The target is a HicA family toxin from a type II toxin-antitoxin system of Methanomicrobiales.

Target sequence: MGTRKNRAIQRALLKKGFQQHNSKDIKLTLYHNGKKTRIVTWVSHGTKEISDKLIGIMAKQLKIEKSEFEDLVDCALSEQGLIDIYLDRWIQF

Starting minibinder sequence: SNNEEYINFIKNIVEDDDVTPEFLTDLFAAAQDLLADQPEGSKLAKKLKKLLKSIRKRMKELQ

Folding the sequences together gives this model.
């Protein structure tokens, strides 16, 4: 609750079709129609609050704008909304 | 600090088996931008130079 934290981002992405694999950091992979996509991002274990620069990196990993990433986390952009962005922009996933 | 966490975050991704050359290019650019903001010879600048070398090495491994 309150500030945007690694845990909040992780939980939000898990609700949006991402599945977690553990590595040195938390790795999240988007699945669509039961199939693993190429869309992968990482969330740090050790960061309580995520910096503006790290948010930008995560948005790039998802191949979307920073504002769209923030909408995804804040539930203003749905899982299907994310997929529609990829289809509309001809982004391979 | 945010900068130290940022370097560690990038370092861990560079070492991940699933990292792509496309993403390594983005991480390289991000590390370069951060290096440009640092005083020459600072502790953080030295860490960033090592990080940039590791990213290039990883990119070559994936070719």
């Amino acid at each position: 609750m309150g500030t945007r934290k690694n845990r909040a981002i992780q939980r939000a992405l898990l609700k949006k079709g991402f599945q977690q694999h553990n590595s040195k950091d938390i790795k999240l992979t988007l699945y669509h129609n039961g199939k693993k996509t190429r869309i992968v991002t990482w969330v740090s274990h050790g960061t309580k609050e995520i910096s503006d620069k790290l948010i930008g990196i995560m948005a790039k990993q998802l191949k979307i704008e920073k504002s769209e990433f923030e909408d995804l986390v804040d539930c203003a952009l749905s899982e299907q909304g994310l997929i529609d962005i990829y289809l509309d922009r001809w982004i391979q996933f | 600090s945010n900068n130290e966490e940022y370097i560690n975050f990038i370092k861990n991704i560079v070492e991940d088996d699933d990292v792509t050359p496309e993403f390594l290019t983005d991480l390289f650019a991000a590390a370069q931008d951060l290096l440009a903001d640092q005083p020459e010879g600072s502790k953080l600048a030295k860490k960033l130079k090592k990080l940039l070398k590791s990213i290039r090495k990883r990119m070559k491994e994936l070719q």

All structures and binding changes here are computed predictions, not measurements.

## Variant 1: positions 6, 16, 27 and 30

With phenylalanine in place of Tyr6, glutamine in place of Asp16, phenylalanine in place of Leu27 and leucine in place of Ala30, the binder's predicted affinity holds roughly steady. Neither design docks convincingly, so there are no reliable contacts to compare. The starting design remains the baseline, the best so far, on which each new variant is built.

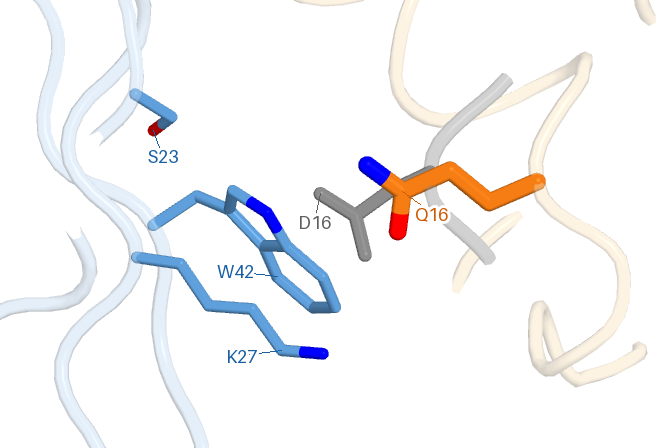
Glutamine (orange) in place of the binder's Asp16 (gray), with target residues Ser23, Lys27 and Trp42 (blue). Dashes in these pictures mark polar contacts in a single prediction; only those that persist from model to model count as bonds in the text.

## Variant 2: positions 10 and 27

With leucine in place of Ile10 in the binder's first helix and arginine in place of Leu27 in its second, predicted affinity goes down. The placement is still uncertain, so contacts cannot explain the drop. Neither swap is kept.

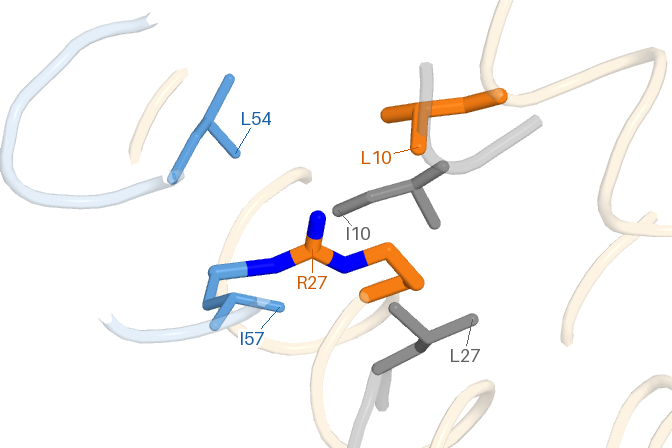
Arginine in place of Leu27 and leucine in place of Ile10, with target Leu54 and Ile57.

## Variant 3: position 16

Next comes tyrosine in place of Asp16, in the loop between those helices. Predicted affinity improves. The binder now has a credible placement, with the new ring against the target's Asp25 and Trp42 and hydrogen bonds to the target backbone at Val43 and His45. Tyrosine's flat surface and polar tip probably help anchor the loop. This becomes the baseline.

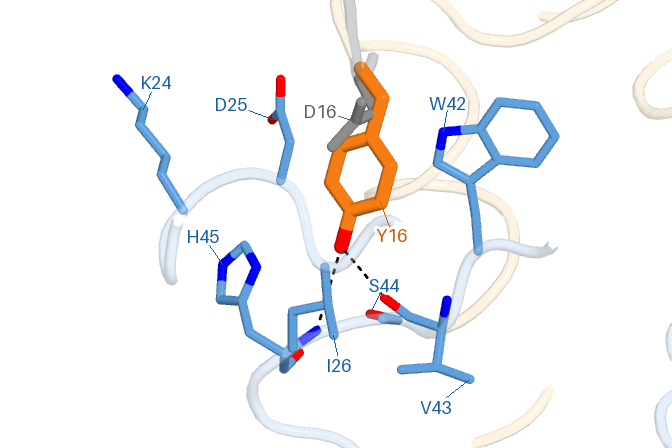
Tyrosine in place of Asp16, with target Asp25, Trp42, Val43 and His45, and the old binder overlaid on the new pose.

## Variant 4: position 26

With isoleucine in place of Asp26, modelled affinity falls sharply. From the second helix, the aspartate touches the target's Ile57 and forms a salt bridge with its Lys60. Isoleucine cannot pair with that positive charge, which may be why the binder loses its defined placement. Asp26 stays.

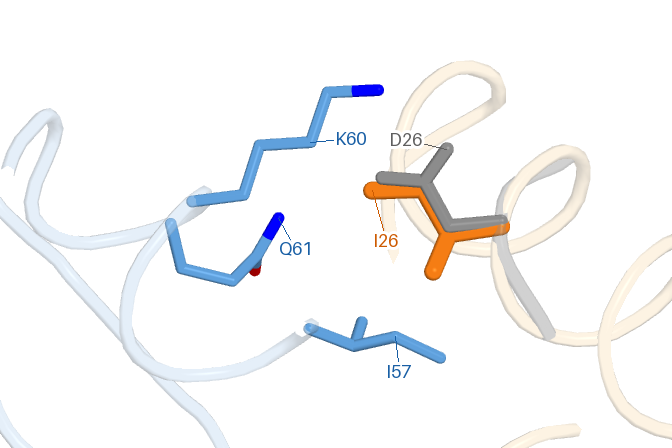
Isoleucine in place of Asp26, overlaid on the earlier pose with target Ile57, Lys60 and Gln61.

## Variant 5: position 23

Put asparagine in place of Phe23, and expected affinity goes far down. The baseline's ring, on the second helix, rests against target Trp42, Ile57 and Gln61, while the variant has no dependable docking. This arrangement seems to need nonpolar bulk that asparagine lacks. The baseline stands.

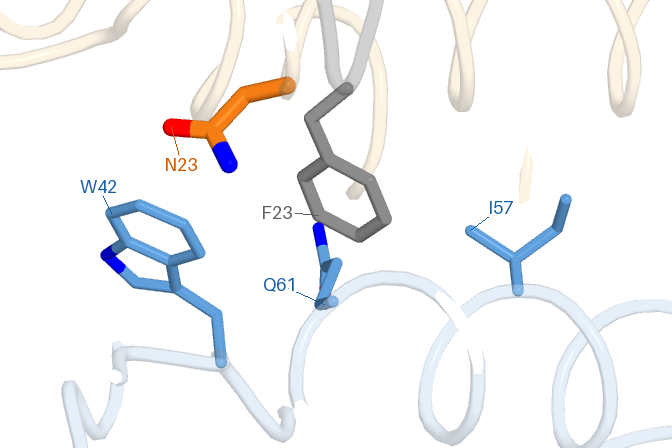
Asparagine in place of Phe23, with target Trp42, Ile57 and Gln61.

## Variant 6: positions 9, 16, 23 and 27

This variant has aspartate in place of Phe9, threonine in place of Tyr16, tryptophan in place of Phe23 and asparagine in place of Leu27. Predicted affinity worsens greatly. All four original residues touch the target, with Phe9 meeting its Val43, Ile50 and Leu54, and Leu27 its Ile57. Polar replacements plausibly suit these greasy surfaces poorly, though no single swap can be blamed. No clear placement survives, and the set is dropped.

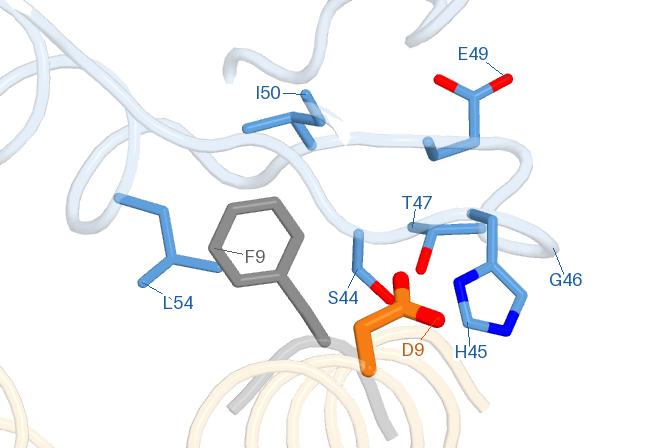
Aspartate in place of Phe9, overlaid on the earlier pose with target Ser44, Thr47, Ile50 and Leu54.

## Variant 7: positions 19 and 20

With alanine in place of Val19 and tyrosine in place of Thr20, computed affinity falls steeply. In the baseline's loop, Val19 grazes the target's Trp42 and Thr20 leans on it. Shrinking one and enlarging the other may spoil the fit around that ring, but the variant docks too uncertainly to tell. Both swaps are discarded.

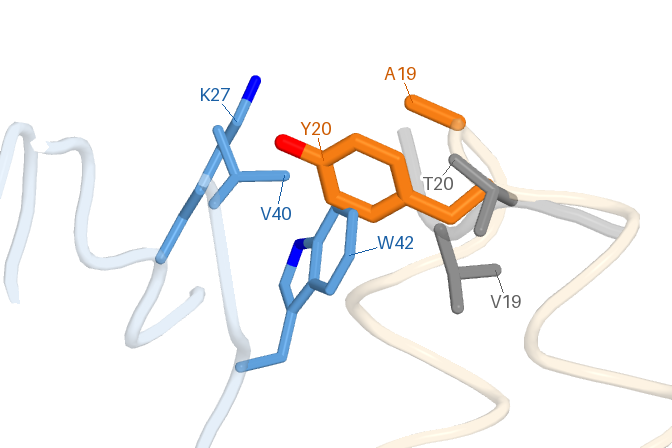
Tyrosine in place of Thr20 and alanine in place of Val19, overlaid on the earlier pose with target Lys27, Val40 and Trp42.

## Variant 8: position 16

With arginine in place of Tyr16, predicted affinity goes down a long way. The placement that arrived with tyrosine is no longer reliable. Arginine can donate hydrogen bonds, but its flexible, charged chain probably cannot reproduce the ring's fit against target Asp25 and Trp42. The baseline is unchanged.

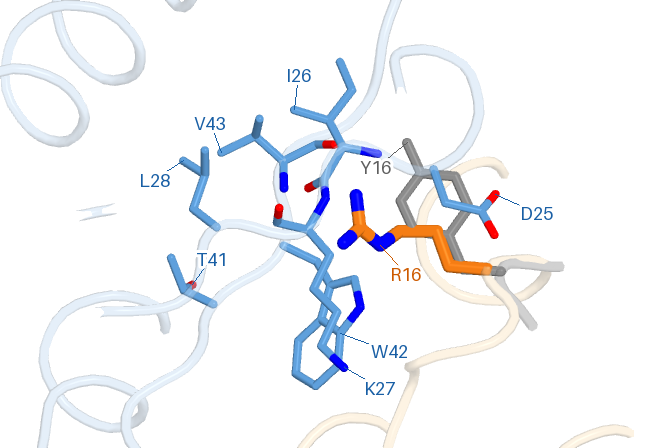
Arginine in place of Tyr16, overlaid on the earlier pose with target Asp25, Lys27, Trp42 and Val43.

## Variant 9: positions 9, 17, 18 and 26

Here the binder gets histidine in place of Phe9, histidine in place of Asp17, tyrosine in place of Asp18 and glutamate in place of Asp26. Expected affinity is much worse. Replacing Asp17 removes a negative charge near the target's Asp25, which might help. But the set also removes the acid at position 18 that pairs with target Lys27, makes position 9 more polar and lengthens the partner of target Lys60. Without a trustworthy placement these effects cannot be separated, and none of the swaps carries forward.

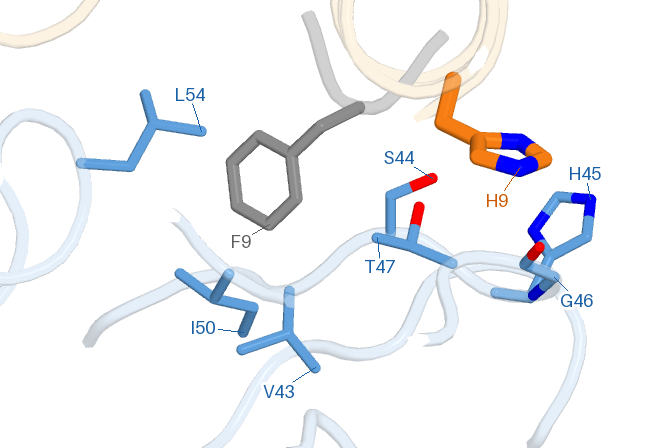
Histidine in place of Phe9, overlaid on the earlier pose with target Val43, Ser44, Ile50 and Leu54.

## Variant 10: positions 3, 16, 23 and 27

With aspartate in place of Asn3, aspartate in place of Tyr16, asparagine in place of Phe23 and tyrosine in place of Leu27, predicted affinity rises sharply. The binder shifts, its Phe9 leaving the target's Ile50 and gaining its Asp25 and Trp42.

The restored Asp16 trades tyrosine's bonds to the target backbone for a salt bridge to target Lys27 and a hydrogen bond to target Trp42. Tyr27 keeps leucine's contact with the target's Ile57, reaches its Leu54 and hydrogen bonds to its Gln61. The binder's Asn23 only brushes the surface, and Asp3 makes no lasting contact.

Asparagine at position 23 was harmful alone, so context matters. Tyr27 may compensate for the lost ring, though the gain belongs to the whole set, which becomes the baseline.

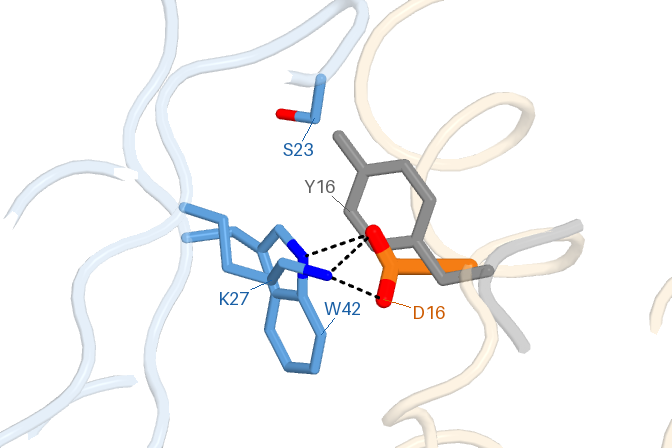
Aspartate in place of Tyr16, with target Ser23, Lys27 and Trp42, and the old binder overlaid on the new pose.

## Variant 11: position 15

Put glycine in place of Glu15, and modelled affinity holds about steady. Neither residue consistently reaches the target from this loop position, which probably explains the tolerance. The baseline keeps Glu15.

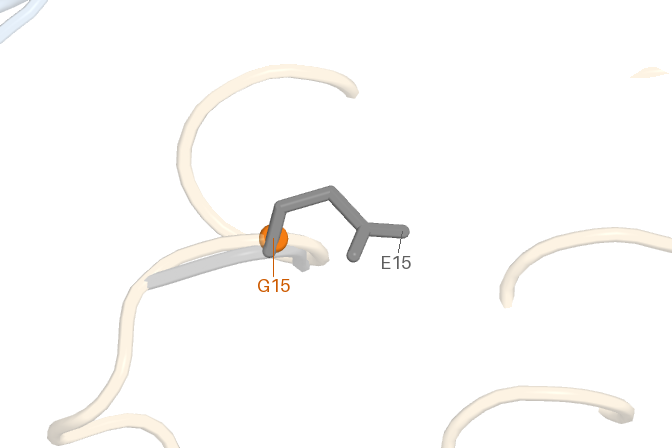
Glycine in place of Glu15, with no target residue near enough to draw.

## Variant 12: position 13

The swap is serine in place of Ile13, on the first helix. Predicted affinity worsens greatly. Serine still touches the target's Trp42 and adds a hydrogen bond to its Gln61, but the binder moves, and its Phe9 loses target Asp25, Val43 and Ser44. Isoleucine's nonpolar bulk appears to matter more than the new bond, and Ile13 stays.

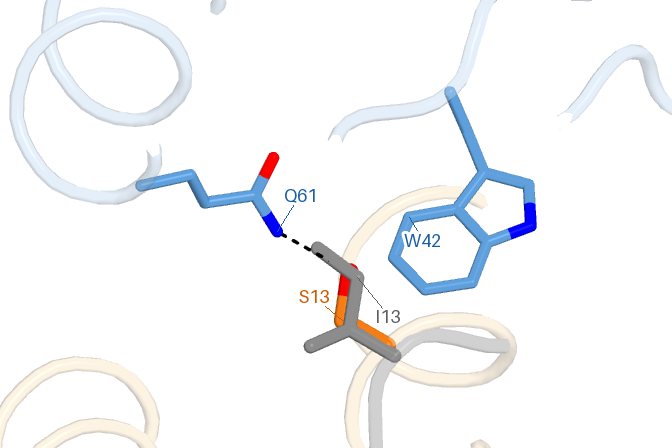
Serine in place of Ile13, with target Trp42 and Gln61, and the old binder overlaid on the new pose.

## Variant 13: position 18

With phenylalanine in place of Asp18, computed affinity falls steeply. The ring lies against target Lys27 but cannot replace aspartate's salt bridge, and the binder's Asp16 also fits less closely against that lysine. Charge seems more useful here than extra surface, so the swap is dropped.

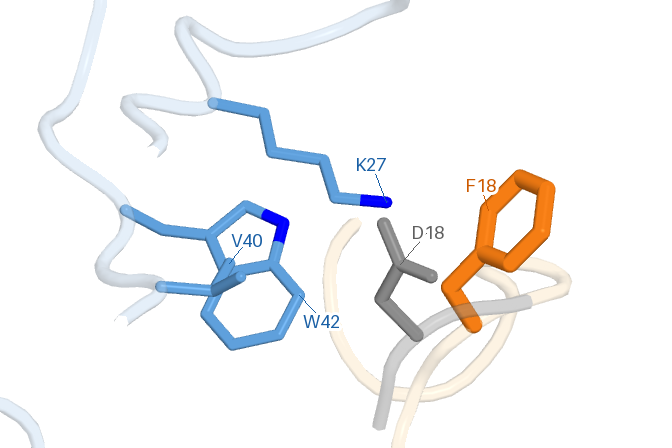
Phenylalanine in place of Asp18, with target Lys27, Val40 and Trp42.

## Variant 14: positions 16 and 30

With tryptophan in place of Asp16 and tyrosine in place of Ala30, expected affinity goes far down. Trp16 meets the target's His21, giving up the salt bridge to its Lys27 and the hydrogen bond to its Trp42. Tyr30 keeps alanine's contact with target Lys53 and adds target Leu54. The lost polar links are a plausible cause, though the larger residue at position 30 may contribute. Neither swap is kept.

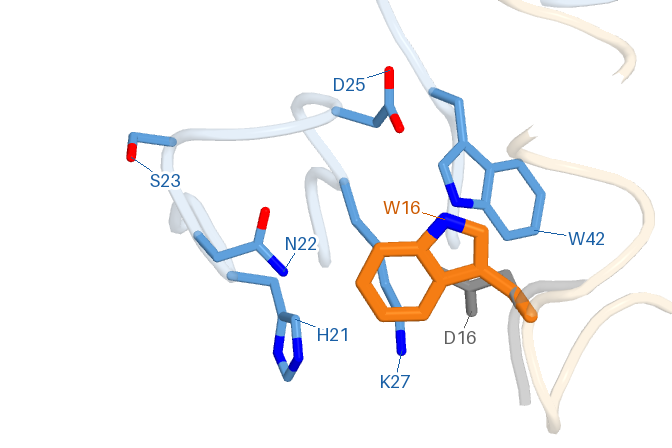
Tryptophan in place of Asp16, with target His21, Lys27 and Trp42.

## Variant 15: positions 9 and 26

This variant pairs leucine in place of Phe9 with isoleucine in place of Asp26. Predicted affinity is much worse. Position 9 loses target Ser44 and Leu54, and position 26 loses target Ile57. The target's Lys60 is also deprived of its salt bridges to the binder's Asp26 and Glu22. Both helices give up contacts, so either swap could be responsible, and the baseline stands.

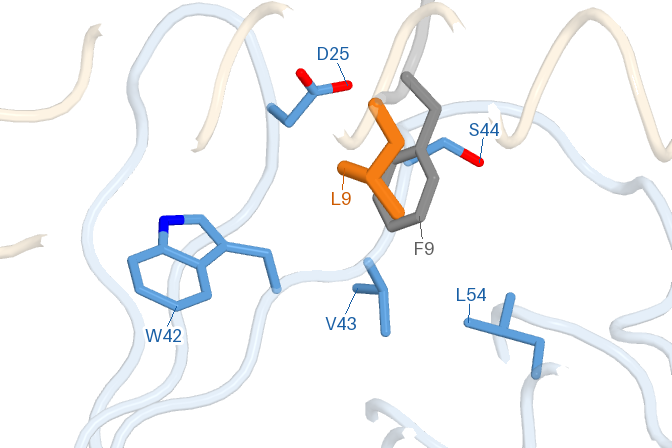
Leucine in place of Phe9, with target Asp25, Trp42, Val43, Ser44 and Leu54.

## Variant 16: position 27

With leucine back in place of Tyr27, modelled affinity falls sharply. Leucine still touches the target's Ile57, but it misses Leu54 and cannot hydrogen bond to Gln61 on that same target helix. This lone reversal isolates the tyrosine's value in the current baseline, probably a combination of reach and a polar tip. Tyr27 stays.

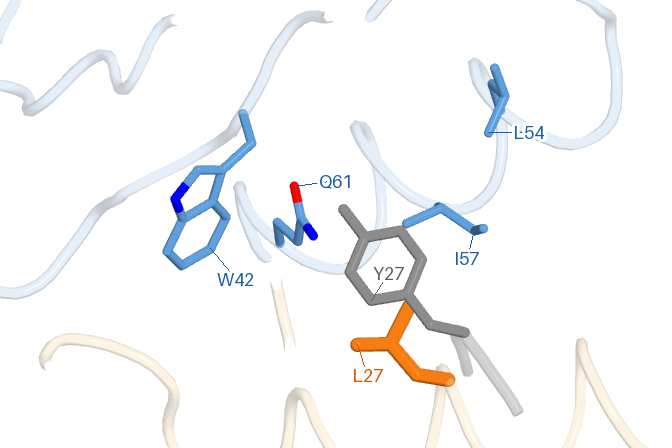
Leucine in place of Tyr27, with target Trp42, Leu54, Ile57 and Gln61.

## Variant 17: positions 19 and 29

Put methionine in place of Val19 and aspartate in place of Ala29, and predicted affinity goes up. Where valine only skims the target's Trp42, the longer methionine settles against it, and the binder's Asp18 gains close contact with target Lys27 and Trp42. Position 29 has no persistent partner before or after. Methionine therefore looks the likelier cause, although neither swap is tested alone. Both enter the baseline.

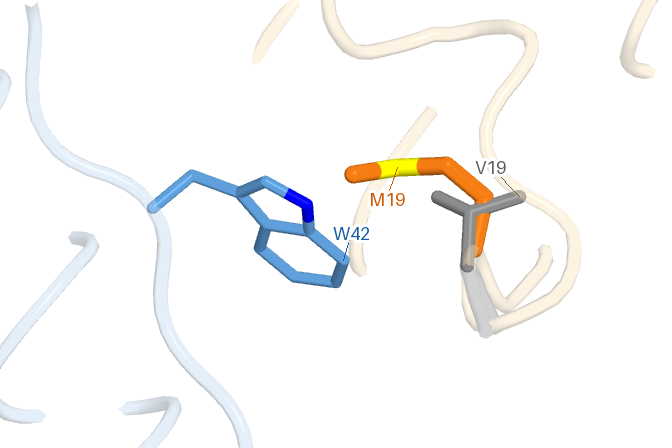
Methionine in place of Val19, with target Trp42.

## Variant 18: position 9

Now leucine in place of Phe9 is tried alone. Predicted affinity worsens. Leucine touches the same target residues, Asp25, Trp42, Val43, Ser44 and Leu54, so no lost partner explains the result. A broad aromatic ring may simply fill the space better. The baseline keeps Phe9.

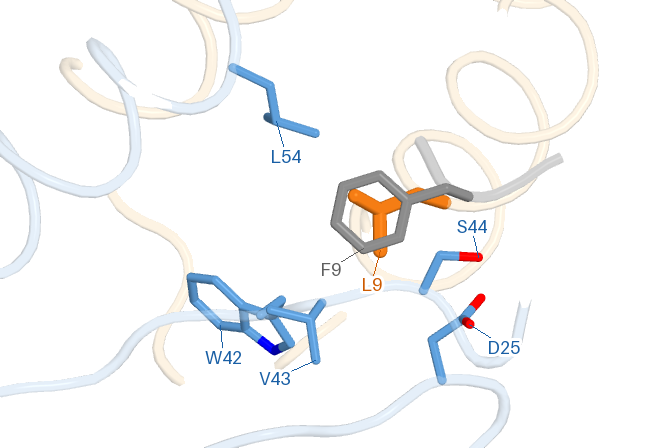
Leucine in place of Phe9, with target Asp25, Trp42, Val43, Ser44 and Leu54.

## What this target wants

The best design is variant 17, with a confidently modelled interface and far better predicted binding than the start. It differs from the starting binder by carrying Asp3, Met19, Asn23, Tyr27 and Asp29.

Final sequence: SNDEEYINFIKNIVEDDDMTPENLTDYFDAAQDLLADQPEGSKLAKKLKKLLKSIRKRMKELQ

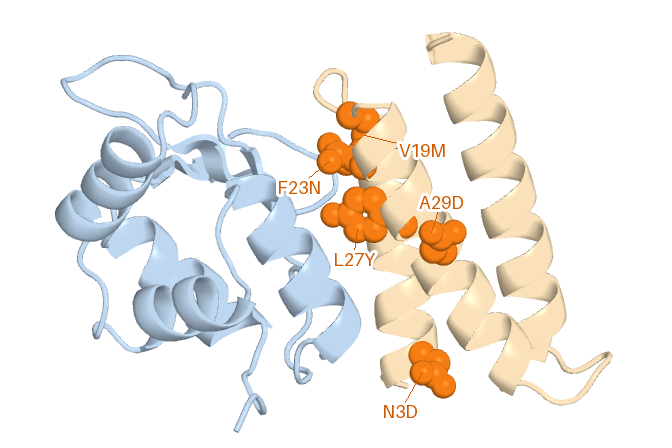
The final complex, with the target pale blue, the binder pale orange and side chains that differ from the start as orange spheres.

The predictions favor nonpolar bulk around the target's Trp42: an aromatic ring at binder position 9, isoleucine at 13 and probably methionine at 19. At binder position 27 they favor tyrosine, which covers the target's Leu54 and Ile57 while hydrogen bonding to its Gln61.

Around that core, they favor acids facing the target's lysines. The binder's Asp16 and Asp18 pair with target Lys27, its Glu22 and Asp26 with target Lys60, and its Asp33 with target Lys53, although positions 22 and 33 were never varied.

In this arrangement, the predictions argue against trading the acids at 16, 18 or 26 for bulky nonpolar residues, and against smaller side chains at 9, 13 or 27. These preferences depend on how the binder sits: rings at positions 16 and 23 suit the earlier placement, while the better predicted one carries aspartate and asparagine there alongside Tyr27.